The target is Transcription regulator PadR N-terminal domain-containing protein.

Target sequence: MAMNDPDAYLKKFQKELSAGTVSLALLAVLAQADAPLYGYLIAKRLERLDGVLSGKQSALYPVLRNLEGAGLLQSHVEPSASGPPRRYYRITETGRDCLRAWTAAWRATRDSVDSVLEGTHS

Starting minibinder sequence: MLDKEFLEFVEDFEKKSKNEEAKKFLRSFVKDLEEVPEKEKKEVIEQAKGDFSEHLKEELKKQ

Computed backbone of the complex, before any changes:
């Protein structure tokens, strides 16, 4: 950690926010999708959200696997005759239940933090 | 540590694809891979190879 560098502290803070929010954003992206998505498309949709990936596109894949292991996502592999197969993800019914609960928890946290922030000199 | 085969895959994709957004994404992905824990790199690379390999095939079929 760089001492006395505000930009270094901001980057650290952004990484911590990303770590706490990326799973919520992933579920939301997949719930909104018309069809199963593969990792690159998921990352592209998340890239438009400032700070969610913190510019770490490769970090997405372990999170997807963890969510699938928890039963919140399901995947299938589309075979390829001439290359590595592509893995597509979709949200499960359990994942949709978690999305609703996590959205409510996020909104409560957001409101609580915003309430404290309104007490500052900004 | 990056796999030579993956770096060759990336160079091949950049040579063949006309999709500048996908090429930019793949370059950023390669840069970020150094921060992925070693025990996870192999699977992360294999998923990326699958994603971009199929992307390129779909792109070339349209040409």
């Amino acid at each position: 950690m760089a001492m006395n560098d505000p930009d270094a502290y901001l980057k650290k803070f952004q990484k911590e926010l990303s770590a706490g929010t990326v799973s919520l954003a992933l579920l939301a992206v997949l719930a909104q999708a018309d069809a199963p998505l593969y990792g690159y498309l998921i990352a592209k949709r998340l890239e438009r959200l400032d700070g969610v990936l913190s510019g770490k596109q490769s970090a997405l894949y372990p999170v997807l696997r963890n969510l699938e292991g928890a039963g919140l996502l399901q995947s299938h592999v589309e075979p390829s005759a001439s290359g590595p197969p592509r893995r597509y993800y979709r949200i499960t019914e359990t994942g949709r239940d978690c999305l609703r609960a996590w959205t409510a928890a996020w909104r409560a946290t957001r409101d609580s933090v915003d309430s404290v922030l309104e007490g500052t000199h900004s | 540590m990056l796999d030579k085969e993956f770096l060759e895959f990336v160079e091949d994709f950049e040579k063949k694809s006309k999709n500048e957004e996908a090429k930019k994404f793949l370059r950023s992905f390669v840069k970020d891979l150094e921060e992925v824990p070693e025990k996870e790199k192999k699977e992360v690379i294999e998923q990326a190879k699958g994603d971009f390999s199929e992307h390129l095939k779909e792109e070339l079929k349209k040409q």

All structures and binding outcomes here are computed predictions, and none has been tested by experiment.

## Mutant 1: E21I and Q47H

Problem: How does the starting design respond to E21I in binder helix 2 together with Q47H in helix 3?

Solution: Predicted binding is reduced, and the starting design remains the incumbent. Binder Glu21 forms a salt bridge with target Lys44, which isoleucine cannot do. Binder Gln47 rests against target Tyr61 and hydrogen-bonds to Tyr89. The mutant cannot be placed reliably on the target, and either replacement could be responsible.

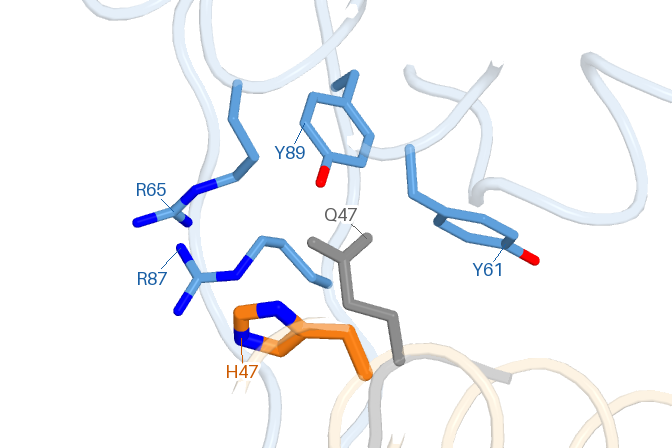
Q47H near target Tyr61, Arg65, Arg87 and Tyr89, with the old side chain gray, the new one orange and target residues blue. Only one of the repeated predictions is pictured each time, with dashes for its possible hydrogen bonds; a bond that most other predictions lack is treated as absent in the text.

## Mutant 2: D32S

Problem: What does D32S, a smaller, neutral side chain in helix 2, do?

Solution: Predicted affinity increases, making this mutant the incumbent. Binder Asp32 lies against target Lys56 and hydrogen-bonds to the Gln57 backbone. Ser32 instead hydrogen-bonds with both the backbone and side chain of target Ser58, and binder Leu33 gains contact with Ser58 too. The small hydroxyl side chain probably lets the helix settle closer.

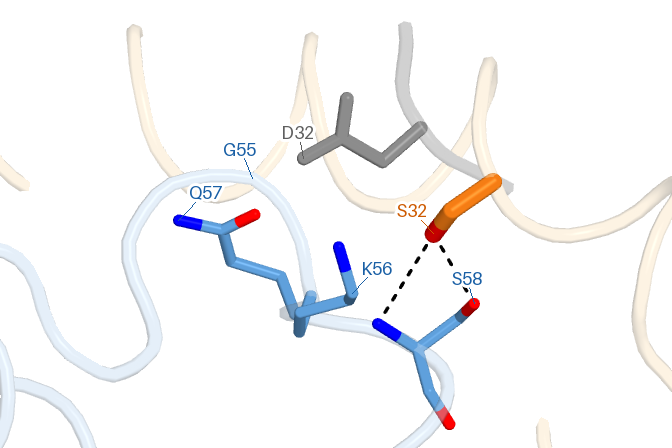
D32S beside target Gly55, Lys56, Gln57 and Ser58.

## Mutant 3: F29Y and G50I

Problem: What follows from pairing F29Y in helix 2 with G50I in helix 3?

Solution: The mutant scores below the incumbent in predicted binding. Binder Phe29 nestles against target Gln57, Ser58 and Tyr61, while binder Gly50 only grazes target Pro84 and Arg86. Both replacements add bulk, so crowding is plausible, but the modelled complex is too uncertain to show where.

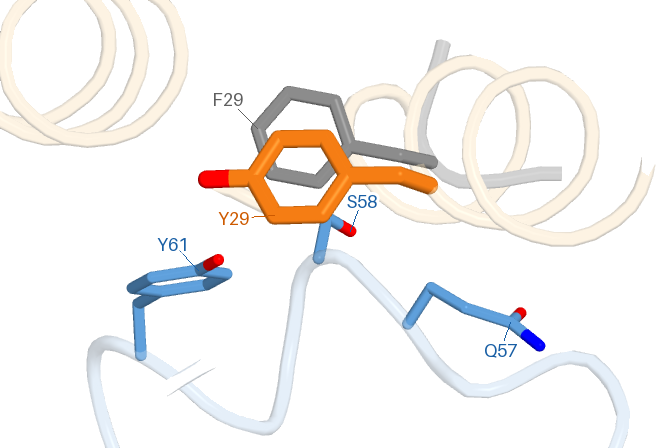
F29Y, laid onto the earlier design's pose, with target Gln57, Ser58 and Tyr61.

## Mutant 4: E35K and Q47L

Problem: How does the charge reversal E35K in helix 2 fare alongside Q47L?

Solution: Predicted binding is weaker, with no dependable binding arrangement. In the incumbent, binder Glu35 pairs with target Lys15, an attraction that lysine would turn into repulsion. Leucine at binder position 47 cannot keep the hydrogen bond to target Tyr89. Either loss could matter.

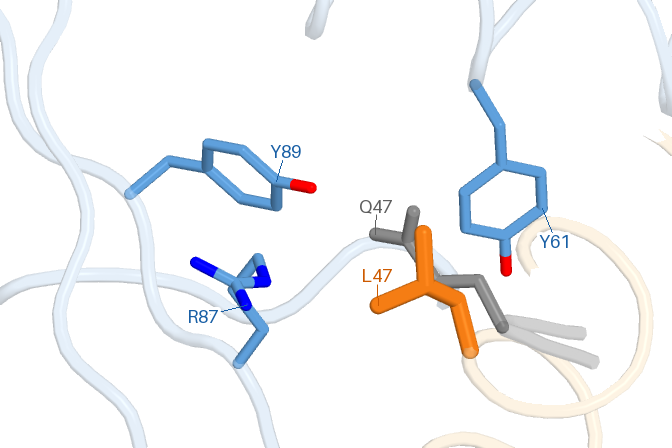
Q47L near target Tyr61, Arg87 and Tyr89.

## Mutant 5: F29W

Problem: What is the effect of enlarging the binder's aromatic ring with F29W?

Solution: This replacement is expected to reduce affinity, so Phe29 stays. The mutant's position on the target is uncertain. The space bounded by target Gln57, Ser58 and Tyr61 probably suits phenylalanine but not a larger ring, which would also fit the earlier tyrosine mutant.

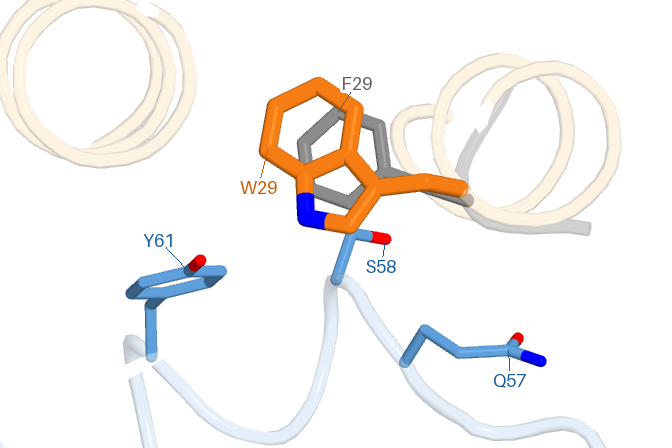
F29W beside target Gln57, Ser58 and Tyr61.

## Mutant 6: E40D and Q47G

Problem: What happens when E40D and Q47G shorten two residues of helix 3?

Solution: Predicted affinity decreases sharply, and no reliable complex emerges. Binder Glu40 only brushes target Pro62, whereas Gln47 engages target Tyr61 and Tyr89. Glycine removes that side chain and tends to destabilize helices, making it the likelier cause, though the pair does not isolate it.

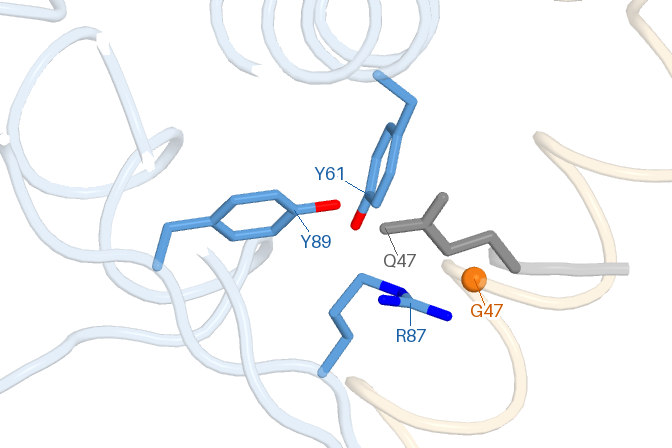
Q47G near target Tyr61, Arg87 and Tyr89.

## Mutant 7: L33F

Problem: How does L33F, an aromatic replacement in helix 2, affect the design?

Solution: Predicted binding is improved, and L33F joins D32S in the incumbent. Binder Leu33 touches target Ser58, while Phe33 hydrogen-bonds to it through the binder backbone. Binder Glu40 now leans on target Pro62 and binder Lys57 hydrogen-bonds to target Ser82, although binder Glu54 loses a salt bridge with target Arg86. These scattered changes suggest a small shift in how the binder sits.

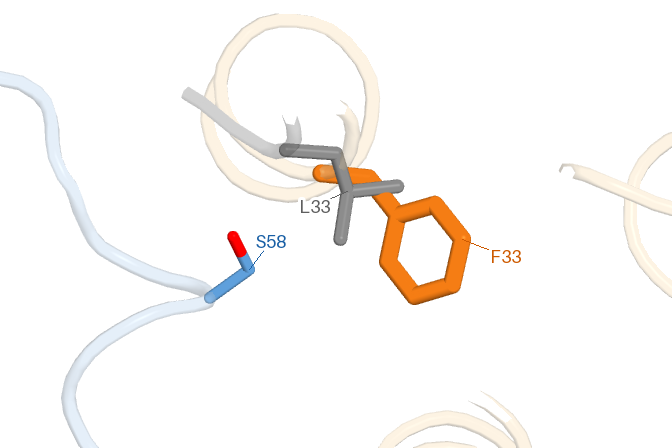
L33F beside target Ser58.

## Mutant 8: E54T

Problem: What comes of removing a negative charge from helix 3 with E54T?

Solution: Predicted binding is essentially unchanged, and the incumbent stands. Thr54 keeps Glu54's contact with target Arg86 but not its hydrogen bond to target Ser80. Binder Glu21 gains contact with target Lys44, while binder Glu43 loses its salt bridge to target Arg65. The Ser80 bond appears dispensable, or its loss is offset.

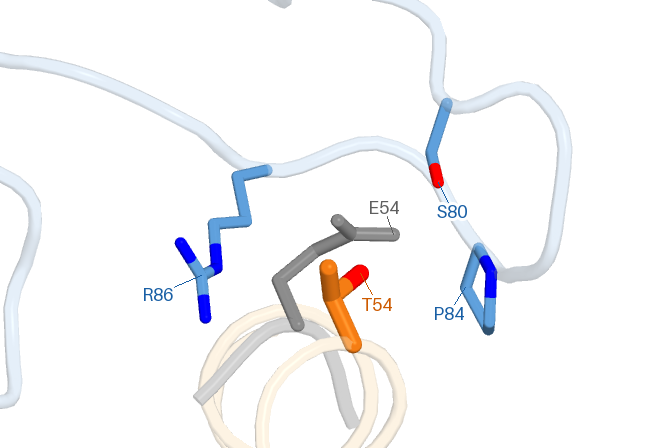
E54T among target Ser80, Pro84 and Arg86.

## Mutant 9: S32A

Problem: What does S32A, which removes just a hydroxyl from the binder, change?

Solution: Predicted binding is far weaker, and the complex is no longer well defined. Binder Ser32 touches target Lys56 and hydrogen-bonds with Ser58. Alanine's side chain cannot form hydrogen bonds, as serine's and the original aspartate's can, so smallness alone seems insufficient here.

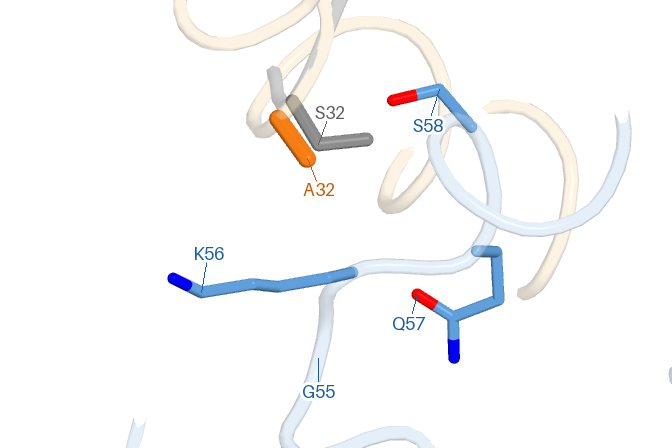
S32A beside target Gly55, Lys56, Gln57 and Ser58.

## Mutant 10: Q47F

Problem: How does Q47F fare, offering an aromatic ring to target Tyr61?

Solution: It scores far below the incumbent in predicted binding and has no trustworthy placement. Phenylalanine is bulkier than binder Gln47 and cannot hydrogen-bond to target Tyr89. This replacement isolates position 47, and together with the histidine, leucine and glycine mutants it suggests that glutamine's reach and amide both matter.

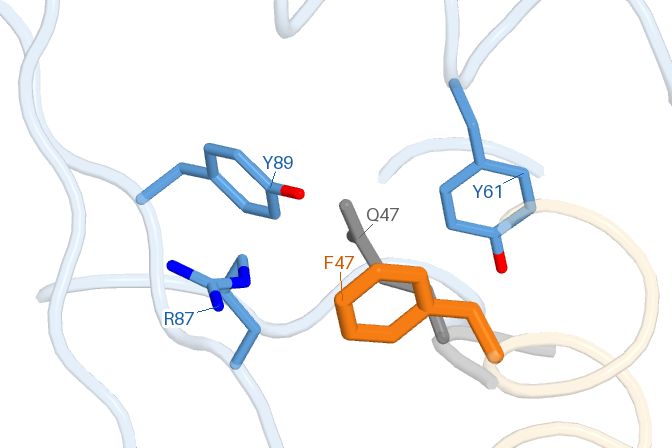
Q47F near target Tyr61, Arg87 and Tyr89.

## Mutant 11: N19D and A48F

Problem: What results from N19D in a binder loop combined with A48F in helix 3?

Solution: The pair is expected to enhance affinity, and both replacements enter the incumbent. Binder Ala48 scarcely reaches target Tyr61, whereas Phe48 sits against it. Neither Asn19 nor Asp19 makes lasting contact with the target. Added nonpolar contact is a plausible explanation, but an indirect contribution from N19D cannot be excluded.

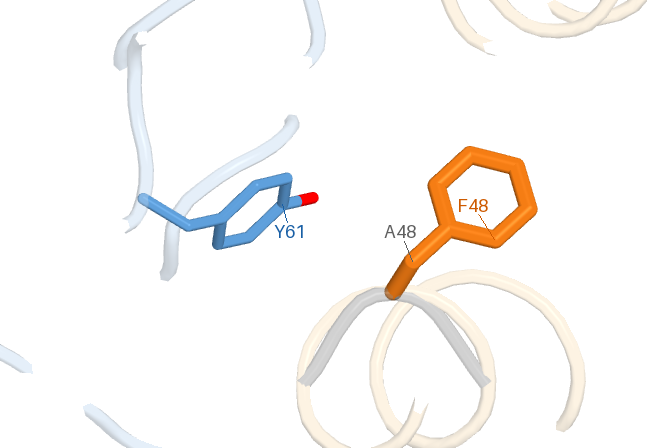
A48F beside target Tyr61.

## Mutant 12: E40K

Problem: What does reversing a charge in helix 3 with E40K do?

Solution: Predicted affinity stays about level, so Glu40 is retained. Binder Lys40 trades glutamate's contact with target Pro62 for a hydrogen bond to target Asn66. In this design, the position seems to accept a long side chain of either charge.

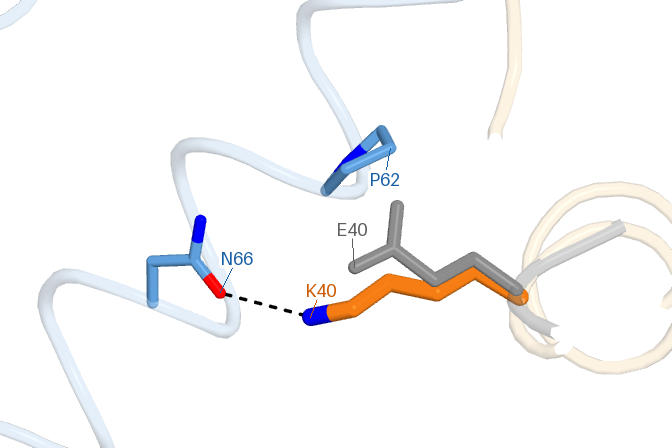
E40K near target Pro62 and Asn66.

## Mutant 13: V44T and F48L

Problem: How do V44T and F48L, a turn apart in helix 3, act together?

Solution: Predicted binding is much stronger, and this mutant becomes the incumbent. Binder Val44 touches target Tyr61 and Pro62. The similarly shaped Thr44 keeps the Tyr61 contact and hydrogen-bonds to target Arg65, while Leu48 meets Tyr61 as Phe48 does.

Binder Glu40 also gains a salt bridge and backbone hydrogen bond to Arg65, and binder Gln47 hydrogen-bonds to it, though binder Asp51 loses a backbone bond to target Arg86. The polar network around Arg65 may explain the gain, but neither replacement can be credited alone.

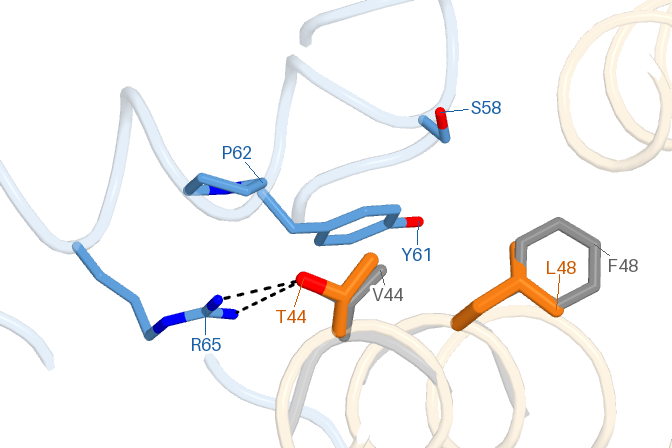
V44T and F48L with target Ser58, Tyr61, Pro62 and Arg65.

## Mutant 14: A22W

Problem: What happens when A22W places a large ring in helix 2?

Solution: Predicted binding is about the same, and Ala22 stays. Alanine touches target Tyr40 and hydrogen-bonds to it through the backbone. Trp22 also contacts and bonds to Tyr40, and reaches target Tyr38. Binder Asp51 and Lys57 gain contacts, but Asp51 loses target Tyr61, binder His55 loses Tyr40, and binder Ser32 loses a bond to the target Gln57 backbone. Gains and losses apparently cancel.

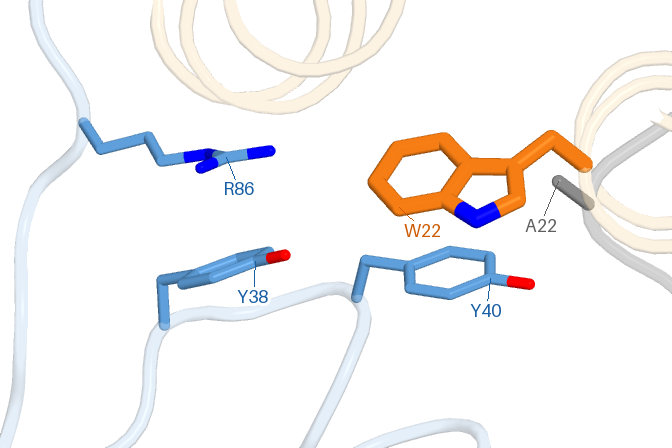
A22W near target Tyr38, Tyr40 and Arg86.

## Mutant 15: T44M and D51M

Problem: How does helix 3 respond to the methionine replacements T44M and D51M?

Solution: Predicted affinity decreases greatly, leaving no credible modelled complex. Binder Thr44 hydrogen-bonds to target Arg65. Binder Asp51 contacts target Tyr38 and hydrogen-bonds to Tyr61 and to the backbone of Gly39 and Tyr40. Methionine is a poor substitute for either polar group, though their separate costs are unknown.

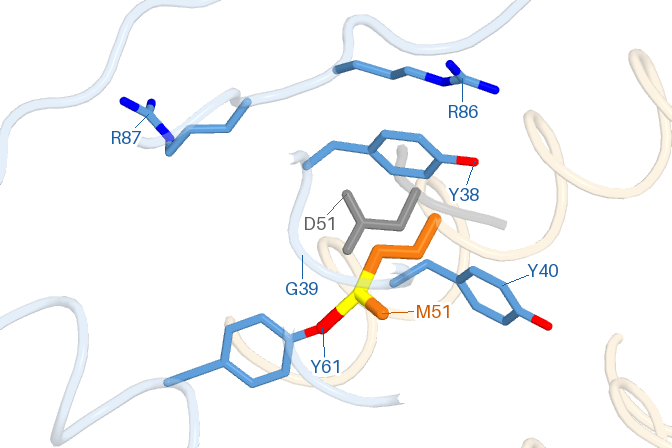
D51M among target Tyr38, Gly39, Tyr40, Tyr61, Arg86 and Arg87.

## Mutant 16: S28N

Problem: What is the effect of S28N, a somewhat larger polar residue in helix 2?

Solution: Predicted binding is effectively unchanged, so the incumbent keeps Ser28. Both serine and asparagine lie against target Gln57, and the amide adds no hydrogen bond to the target. Binder Phe25 gains contact with target Leu60 without evident benefit.

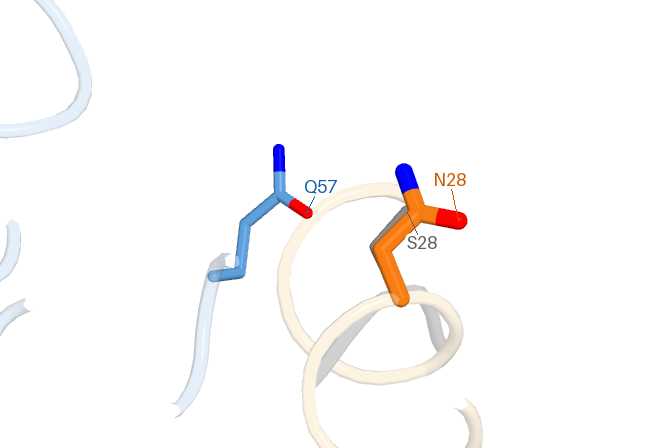
S28N beside target Gln57.

## Mutant 17: A22M

Problem: How does the binder fare with a flexible nonpolar side chain from A22M?

Solution: The mutant is on a par with the incumbent in predicted affinity and is not kept. Binder Met22 touches target Tyr40 without alanine's backbone hydrogen bond. As with tryptophan, binder Asp51 gains contact with Tyr40 while His55 loses it, and Ser32 loses its bond to target Gln57. Extra bulk here seems merely to redistribute contacts.

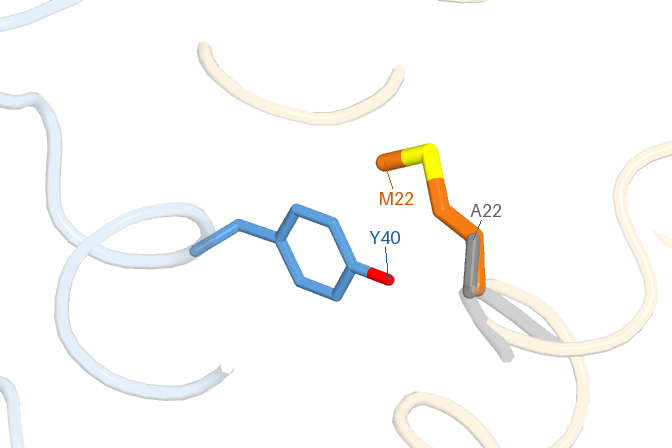
A22M beside target Tyr40.

## What the predictions favor

The best design is mutant 13, carrying N19D, D32S, L33F, V44T and A48L. Its modelled interface is confident, and its predicted binding is far stronger than the starting design's.

Final sequence: MLDKEFLEFVEDFEKKSKDEEAKKFLRSFVKSFEEVPEKEKKETIEQLKGDFSEHLKEELKKQ

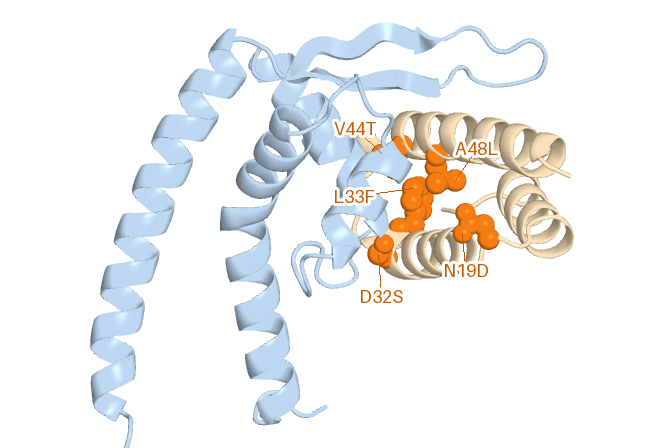
The final complex, with the target pale blue, the binder pale orange and side chains that differ from the start as orange spheres.

On binder helix 2, the predictions favor a small hydrogen-bonding residue, serine, at position 32 against target Gln57 and Ser58, with phenylalanine beside it at 33. Binder Phe25 and Phe29 supply nonpolar surface along target Tyr40, Gln57, Ser58 and Tyr61.

On helix 3, they favor surrounding target Tyr61 with Thr44, Gln47 and Leu48, while the polar groups of Thr44 and Gln47 and the acids Glu40 and Glu43 engage target Arg65. Gln47 also bonds to target Tyr89, and Asp51 to the target backbone at Gly39 and Tyr40, although Asp51 is never replaced alone. Binder Glu35 and Glu58 complement target Lys56 and Arg86.

Binder positions 22, 28, 40 and 54 tolerate the single replacements tried, without predicted gain. The clearest things to avoid are tryptophan at 29, alanine at 32 and phenylalanine at 47, and paired replacements also caution against other changes to Gln47 and against methionines at 44 and 51 together.